Edits to a nanobody designed against UPF0102 protein J2S35_001809

The binder covered a surface formed by β-strands and adjoining loops and helices of the Micrococcaceae UPF0102 protein J2S35_001809, where hydrophobic side chains lay among charged and polar ones. The target sequence used may represent one domain of the protein. All structures and binding outcomes here were computed, and no affinity measurement supports them.

Target sequence: MGRNQELGAAGEARVATWLEDHGVIVVARNWRGSAGEADIIGDDGVRLRVVEVKTRSSGACGHPLEAIGPEKYQRLWRLGQEFRAGFGQSRDLVVDAAAVSVEQGRLAVEYLADVRP

Starting nanobody (VHH, 125 residues): QVQLVESGGGSVQAGGSLRLSCVASGDTFSIHVVGWFRQAPGKEREGVAALFVRQGRTYYADSVKGRFTVSLDNAKNTVYLQMNSLKPEDTALYYCAALVSRDINLGDPRYYDYWGQGTQVTVSA

Backbone model:
């Protein structure tokens, strides 16, 4: 496993913990569907949240979240629909983004709910 | 280490009911999710239901939604699967499984760390 893959996995784990601390049950990580892979799928009791995680090895705290383009958004949406169909939850879907910055050996999370292209 | 023992399987006619039990022992505090899976002859093992032990949140496959209910009795370290309105298609070997890892995928058997030996459910037309 390369250094960037290890950092990406650590960033995803940090966001998963962050979600749990904020009352969101993590129901899947690295979920593979027909359109690719969703980093995290969470359930907050009202909505299913498909979370895209971006981790930077040398970013400053609070670096801007990159916009999720229309094609990426559609892919994440389809992955959420596939997950929902397979393990039956009648919740609306949203797509979220999380940025993880490495700062002095620590992982900081910036989270944006309900991001749309 | 976690040990799981299923019981309650048997033969019933279509439309009947059964309740399966999964008794957990060992390091039960470490369990995050208890899942029920089933495997019909010649088919892959598939997720049926899941329970997040601490939150009480339950999840069901579409094929069993409305007919099956998962519940927990903490005092007995036992998870139940109540199966109502059974169909011949529900015939399978049923397993309970425990997920203790932080790497979660509810319906994927590869993510579950501990497994029972299974209990047979047979539903005749």
């Amino acid at each position: 496993m390369g250094r960037n893959q290890e950092l990406g996995a650590a960033g995803e784990a940090r966001v998963a913990t962050w979600l749990e601390d904020h009352g969101v049950i993590v129901v899947a990580r690295n979920w593979r569907g027909s359109a690719g892979e969703a980093d995290i799928i969470g359930d907050d009791g009202v909505r299913l949240r498909v979370v895209e995680v971006k981790t930077r090895s040398s970013g400053a705290c609070g670096h801007p979240l990159e916009a999720i383009g229309p094609e990426k958004y559609q892919r994440l949406w389809r992955l959420g629909q596939e997950f929902r169909a397979g393990f039956g939850q009648s919740r609306d879907l949203v797509v979220d983004a999380a940025a993880v910055s490495v700062e002095q050996g620590r992982l900081a999370v910036e989270y944006l709910a309900d991001v749309r292209p | 280490q976690v040990q799981l023992v299923e019981s309650g399987g048997g033969s019933v006619q279509a439309g009947g009911s059964l309740r399966l039990s999964c008794v957990a022992s060992g390091d039960t505090f470490s369990i995050h999710v208890v899942g029920w899976f089933r495997q019909a002859p010649g088919k892959e093992r598939e997720g049926v239901a899941a329970l997040f032990v601490r939150q009480g949140r339950t999840y069901y496959a579409d094929s069993v939604k409305g007919r099956f209910t998962v519940s927990l009795d903490n005092a007995k370290n036992t998870v139940y699967l109540q199966m109502n309105s059974l169909k011949p298609e529900d015939t399978a070997l049923y397993y309970c499984a425990a997920l203790v890892s932080r790497d979660i995928n509810l319906g994927d058997p590869r993510y579950y760390d501990y497994w029972g030996q299974g209990t047979q459910v047979t539903v005749s037309a």

Residues were numbered sequentially along each chain, without an antibody numbering scheme. In the starting model, the binder met the target mainly through its CDR2 and CDR3 loops. A script chose the edits, and each trial was made on and compared with the best design so far, called the parent. All edits were in the binder.

(1) Relative to the parent, Arg57→Phe and Tyr59→Leu in CDR2, with Arg102→Trp and Ile104→Tyr in CDR3, were predicted to make the interaction much weaker. The variant had no reliable bound model and was discarded. In the parent, Arg57 formed a salt bridge and Tyr59 a hydrogen bond with target Asp43, and neither replacement could supply those bonds. Ile104 had rested on target Val27, while Arg102 only grazed target Arg29. No single edit could be blamed.

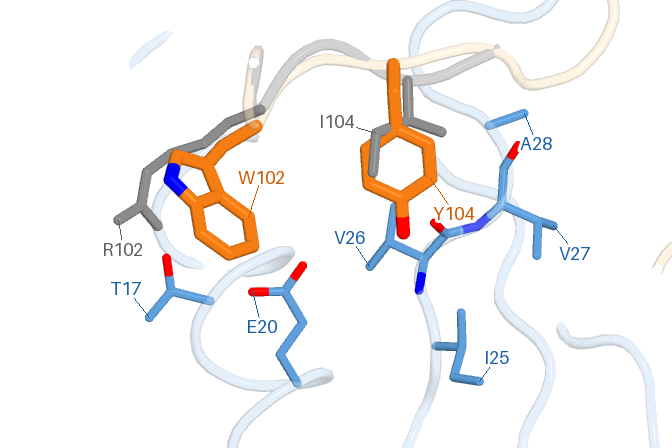
Ile104→Tyr and Arg102→Trp, overlaid on the parent's pose near target Glu20, Ile25 and Val27, with old side chains in gray, new ones in orange and target residues in blue. The close-ups each come from a single predicted structure, whose polar contacts are dashed; the text goes by what most predictions agree on, which may be fewer bonds.

(2) Against the target, the Ile104→Val form was predicted to perform better than the parent. Both side chains packed against target Val27, and both residues made a backbone-to-backbone hydrogen bond with target Arg29. Valine kept the β-branched, hydrophobic character that suits a strand surface, but the unchanged contacts did not explain the gain. This variant became the parent.

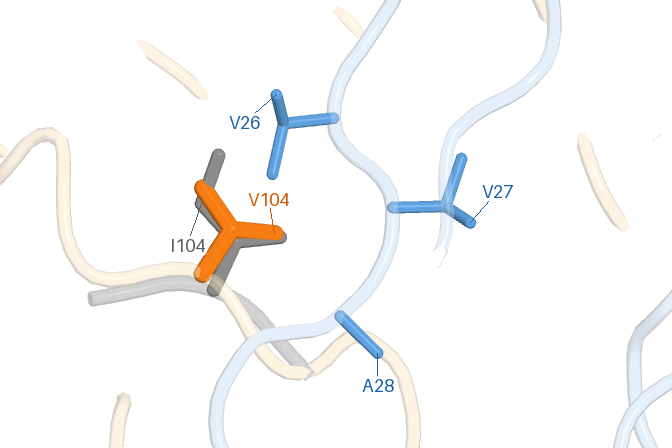
Ile104→Val beside target Val26, Val27 and Ala28.

(3) With Tyr59→Ile present, the binder's hold on the target was predicted to loosen. Tyrosine had lain against target Val27, Asp43, Phe87 and Gln89 and hydrogen-bonded to Asp43. Isoleucine retained most of that packing but lost Val27 and the hydrogen bond, which suggested that the ring's reach and its hydroxyl were useful. Tyr59 was kept.

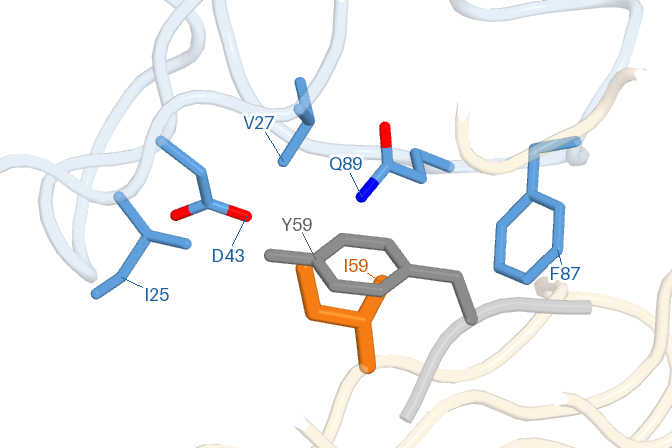
Tyr59→Ile among target Val27, Asp43, Phe87 and Gln89.

(4) Arg57→Gly, Tyr59→His, Val104→Tyr and Asn105→Tyr in the binder were expected to lower affinity sharply. The complex could not be modelled with confidence, and the parent stood. The CDR2 edits removed or shortened the side chains bonded to target Asp43. The CDR3 edits placed large rings where valine had met target Val27 and asparagine had skirted target Trp31. Lost bonds or crowding could each have contributed.

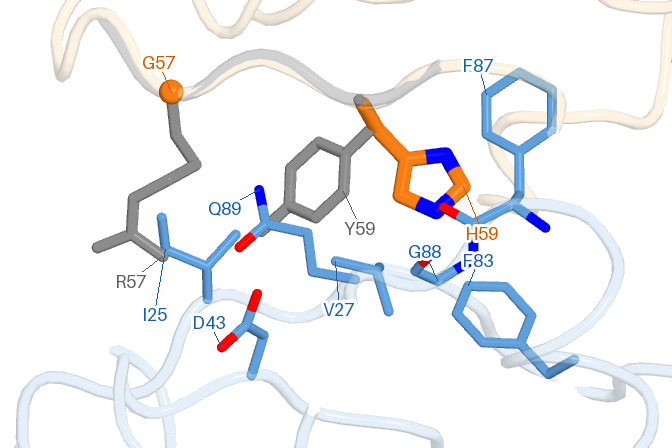
Tyr59→His and Arg57→Gly, superimposed on the parent's pose near target Ile25, Asp43 and Phe87.

(5) The predicted affinity of the variant with Thr58→Ala, Tyr59→Arg, Arg102→Gly and Asp103→Glu came out far behind the parent's. No dependable binding geometry emerged, and the edits were dropped. In this parent, Arg102 formed a salt bridge with target Glu20, which glycine could not do, and the Tyr59 ring was also lost. Thr58 had made a backbone hydrogen bond with target Gln89, and Asp103 had only brushed target Arg29. The individual effects remained unresolved.

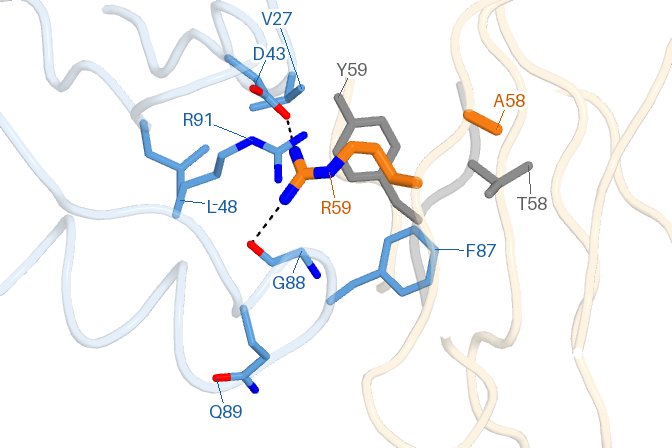
Tyr59→Arg and Thr58→Ala near target Asp43, Phe87, Gln89 and Arg91.

(6) Relative to the parent, Asn105→Phe in CDR3 was predicted to make the interaction much weaker. The variant could not be confidently placed on the target, although asparagine had made only marginal contact with target Val27, Ala28 and Trp31. Such slight contacts did not account for the loss. Asparagine may have supported a loop shape that the bulky ring disturbed, and it was retained.

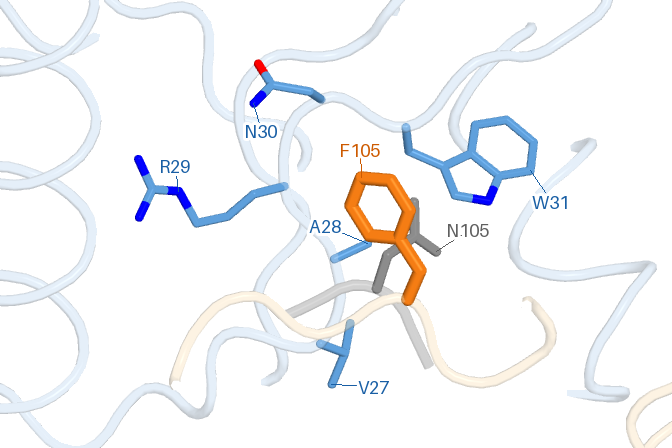
Asn105→Phe beside target Val27, Ala28 and Trp31.

(7) Against the target, the form carrying Phe52→Tyr, Tyr59→Leu, Asn105→Pro and Leu106→Trp was predicted to perform far worse than the parent. Its bound position was uncertain, and it was set aside. In the parent, Phe52 packed against target Ile25 and Val27, and Leu106 against target Val27 and Phe87. The edits added a hydroxyl and a large ring at this hydrophobic patch, removed the Tyr59 hydroxyl and constrained the CDR3 backbone. Any of these might have been costly.

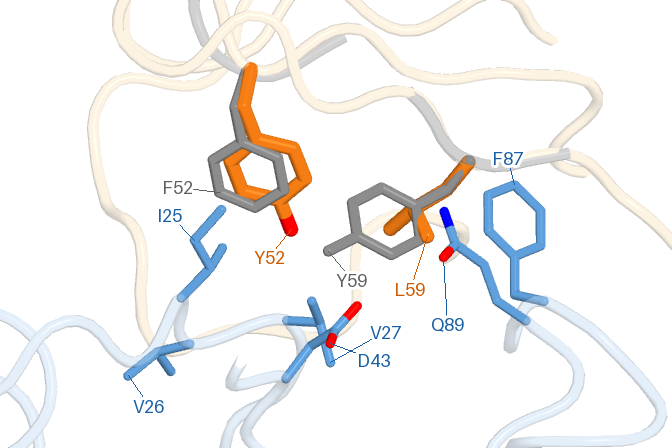
Tyr59→Leu and Phe52→Tyr, laid over the parent's pose near target Ile25, Val27, Asp43 and Phe87.

(8) With Arg57→Asn, Asp103→Gln, Leu106→Phe and Tyr111→Trp present, the binder's hold was predicted to loosen greatly. No convincing complex was obtained, so the parent was unchanged. Asparagine lacked the charge and length with which arginine had reached target Asp43, and phenylalanine added bulk where leucine had met target Val27 and Phe87. Asp103 and Tyr111 had been peripheral, near target Arg29. The cause could not be isolated.

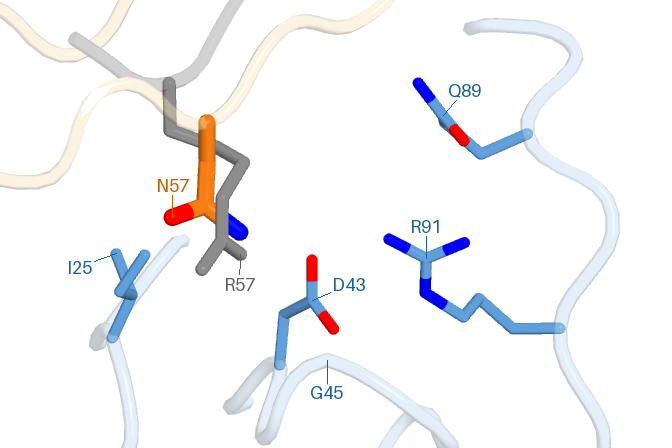
Arg57→Asn near target Ile25, Asp43 and Arg91.

(9) Arg57→Ile, Tyr59→Gly, Asp103→Ile and Tyr111→Lys in the binder were expected to lower affinity substantially. The variant lacked a trustworthy pose and was not carried forward. Glycine removed the whole side chain that had spanned target Val27, Asp43 and Phe87, while isoleucine at position 57 could not pair with Asp43. The CDR3 edits also made the region near target Arg29 more positive. These were plausible contributors, though none was tested separately here.

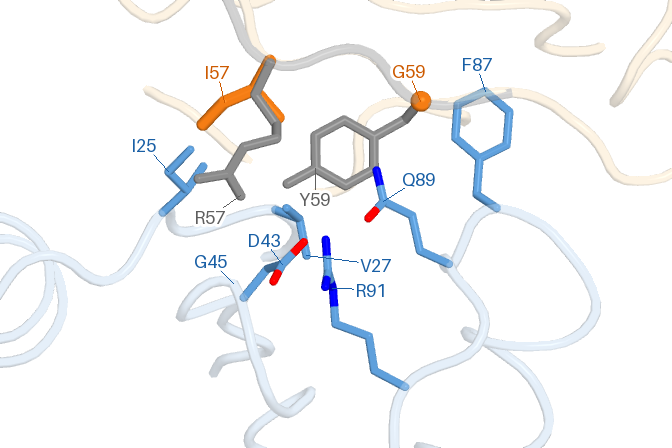
Arg57→Ile and Tyr59→Gly, overlaid on the parent's pose near target Ile25, Val27, Asp43 and Phe87.

(10) The predicted affinity of the Phe52→Ala variant came out behind the parent's. The CDR2 phenylalanine had covered target Ile25 and Val27, whereas alanine made no persistent contact with the target. A methyl group was presumably too small to bury these hydrophobic strand residues. Phe52 was kept.

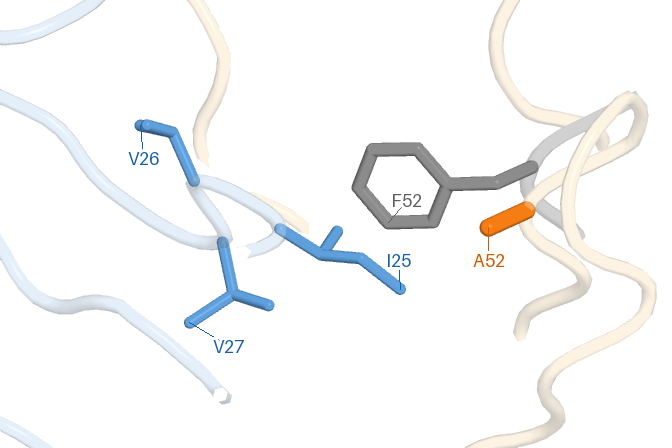
Phe52→Ala beside target Ile25, Val26 and Val27.

(11) Relative to the parent, Asp103→Tyr in CDR3 was predicted to make the interaction stronger. Despite its complementary charge, aspartate had scarcely reached target Arg29. Tyrosine packed against that residue and hydrogen-bonded to target Asn30. An aromatic ring can lie along an arginine side chain while its hydroxyl finds a polar partner, which probably explained the gain. This variant became the parent.

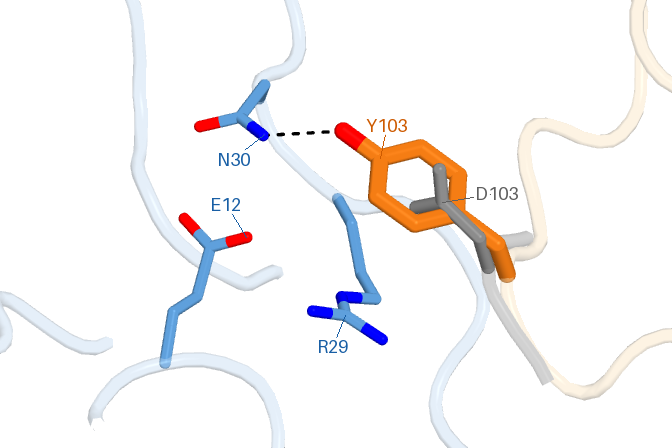
Asp103→Tyr near target Glu12, Arg29 and Asn30.

(12) Against the target, the Tyr103→Val form was predicted to perform far worse than the parent. Valine made only glancing contact with target Arg29 and lost the hydrogen bond to target Asn30. Together with the aspartate result, this suggested that short side chains, whether charged or hydrophobic, could not make use of the site. Tyr103 stayed.

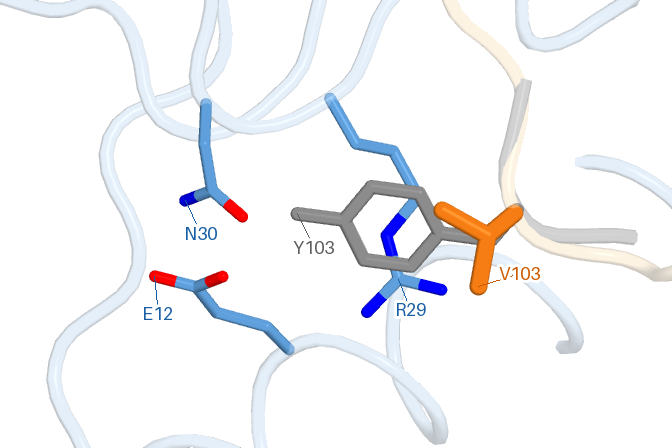
Tyr103→Val near target Glu12, Arg29 and Asn30.

(13) With Ala50→Gly, Phe52→Tyr, Tyr59→Met and Tyr103→Trp present, the binder's hold was predicted to loosen markedly. The binding mode was left undefined, and the edits were rejected. The variant lacked the Ala50 methyl that had touched target Phe87 and the tyrosines that had bonded to target Asp43 and Asn30. It also placed a hydroxyl on the ring facing target Ile25 and Val27. Whether tryptophan alone could serve at position 103 remained open.

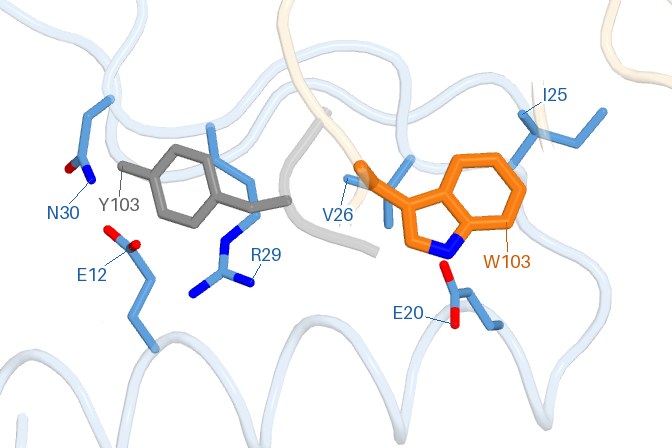
Tyr103→Trp, superimposed on the parent's pose near target Glu12, Arg29 and Asn30.

(14) Tyr59→His in the binder was expected to lower affinity sharply. No reliable complex was found, and tyrosine was retained. Histidine is aromatic and can donate a hydrogen bond, but it is shorter and more polar. It probably could not both reach target Asp43 and cover target Val27 and Phe87 as tyrosine had.

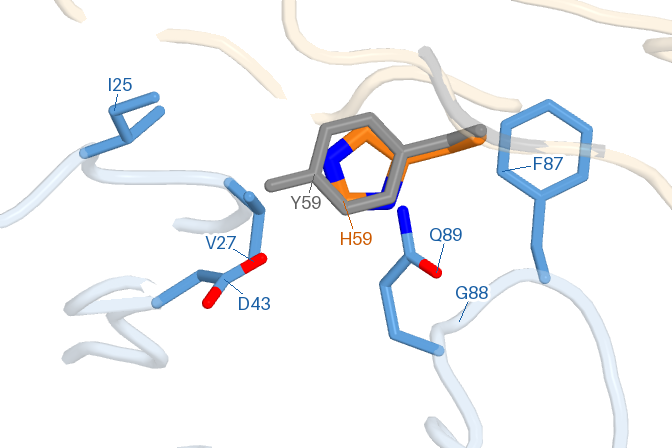
Tyr59→His, laid over the parent's pose among target Val27, Asp43, Phe87 and Gln89.

(15) The predicted affinity of the Tyr59→Asn variant came out far behind the parent's. Its placement on the target was uncertain, and the parent stood. Asparagine offered hydrogen-bonding groups but little surface for target Val27 and Phe87. Isoleucine, tested on an earlier parent, had cost less than either histidine or asparagine, suggesting that hydrophobic bulk mattered here and that tyrosine best combined it with a bond to target Asp43.

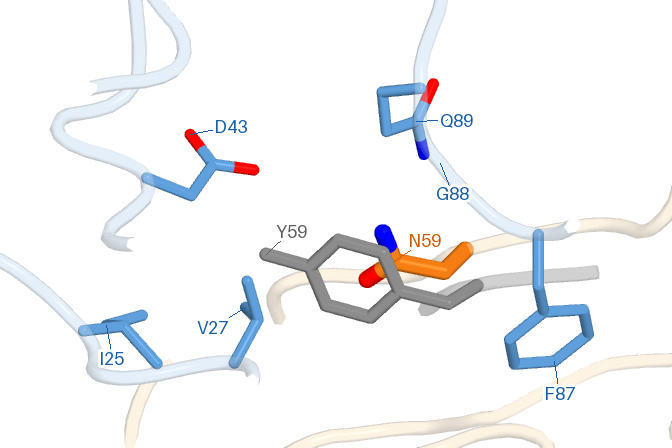
Tyr59→Asn among target Val27, Asp43, Phe87 and Gln89.

(16) Relative to the parent, His32→Tyr in CDR1, with Leu99→Pro, Val104→Ile and Leu106→Ile in CDR3, was predicted to make the interaction stronger. Ile106 kept leucine's packing against target Val27 and Phe87, reached target Phe83 and gained a backbone-to-backbone hydrogen bond with Val27. Binder Arg57 also gained a hydrogen bond to the backbone of target Asp43. Position 104 returned to its starting residue with unchanged contacts. His32 had grazed target Glu20, but neither Tyr32 nor either residue at position 99 touched the target consistently. A β-branched residue at position 106 may have favored strand-like pairing, although no edit could be credited alone. The whole set was carried forward.

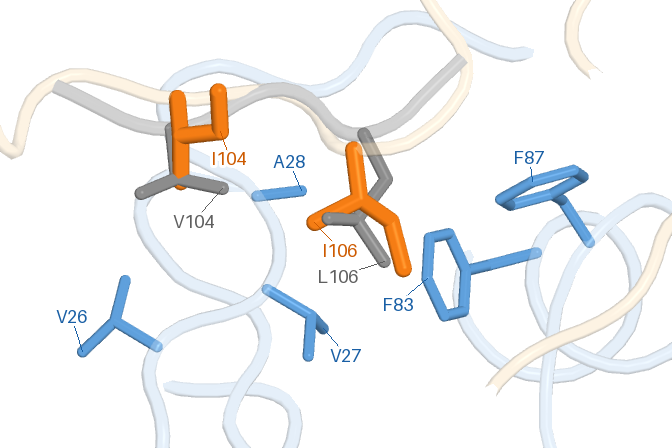
Val104→Ile and Leu106→Ile near target Val27, Phe83 and Phe87.

(17) Against the target, the Ala50→Ser form was predicted to perform on a par with the parent. The CDR2 alanine had packed against target Phe87, and the more polar serine made only faint contact with it. That packing therefore seemed to contribute little. With no gain, Ala50 was kept.

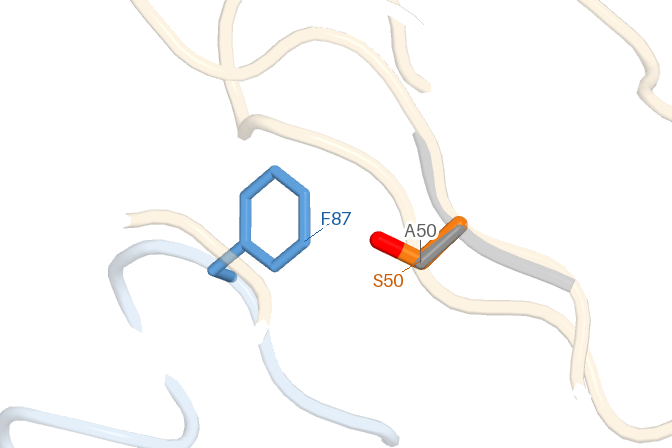
Ala50→Ser beside target Phe87.

(18) With Arg57→Met present, the binder's hold on the target was predicted to remain about the same. In this parent, arginine packed against target Ile25 and hydrogen-bonded to the backbone of target Asp43, but lay near the like-charged target Arg91. Methionine lost the bond and the charge while packing against target Ile25, Asp43 and Gly45. Added packing and relief of repulsion may have offset the lost bond. Arg57 was retained.

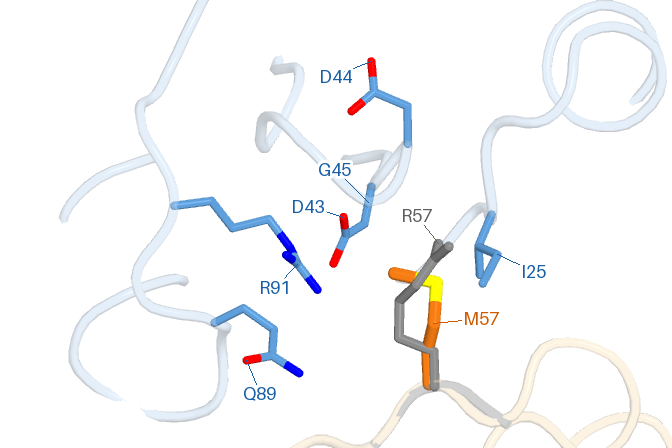
Arg57→Met near target Ile25, Asp43, Gly45 and Arg91.

The best design overall came from trial 16. It was predicted to bind far better than the starting nanobody, and its interface was modelled with confidence. It differed from the start by His32→Tyr, Leu99→Pro, Asp103→Tyr and Leu106→Ile.

Final sequence: QVQLVESGGGSVQAGGSLRLSCVASGDTFSIYVVGWFRQAPGKEREGVAALFVRQGRTYYADSVKGRFTVSLDNAKNTVYLQMNSLKPEDTALYYCAAPVSRYINIGDPRYYDYWGQGTQVTVSA

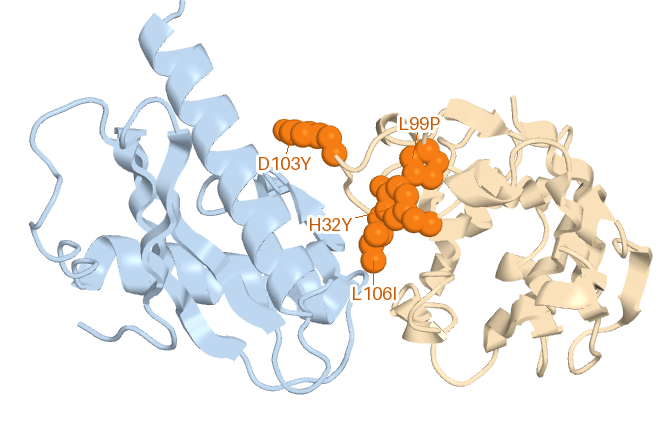
The whole final complex, with the target in pale blue, the binder in pale orange and side chains that differ from the start as orange spheres.

For this target, the predictions favored hydrophobic cover of its Ile25, Val27 and Phe87, with hydrogen bonds around that patch. In binder CDR2, this meant a large nonpolar side chain at position 52, as phenylalanine provided, and tyrosine at position 59 to combine packing with a bond to target Asp43. Position 57 accepted a long arginine or methionine, and position 50 a small alanine or serine.

In binder CDR3, the predictions favored tyrosine at position 103 against target Arg29 and Asn30. The best design had branched aliphatic residues at positions 104 and 106, whose backbones paired with target Arg29 and Val27. It also kept the salt bridge from Arg102 to target Glu20, whose contribution was never isolated.

The predictions argued against shortening binder residues 52, 59 or 103, and against phenylalanine in place of Asn105. Aromatic residues at positions 104 and 106 appeared only in poorly performing combinations, so the case for avoiding them was weaker.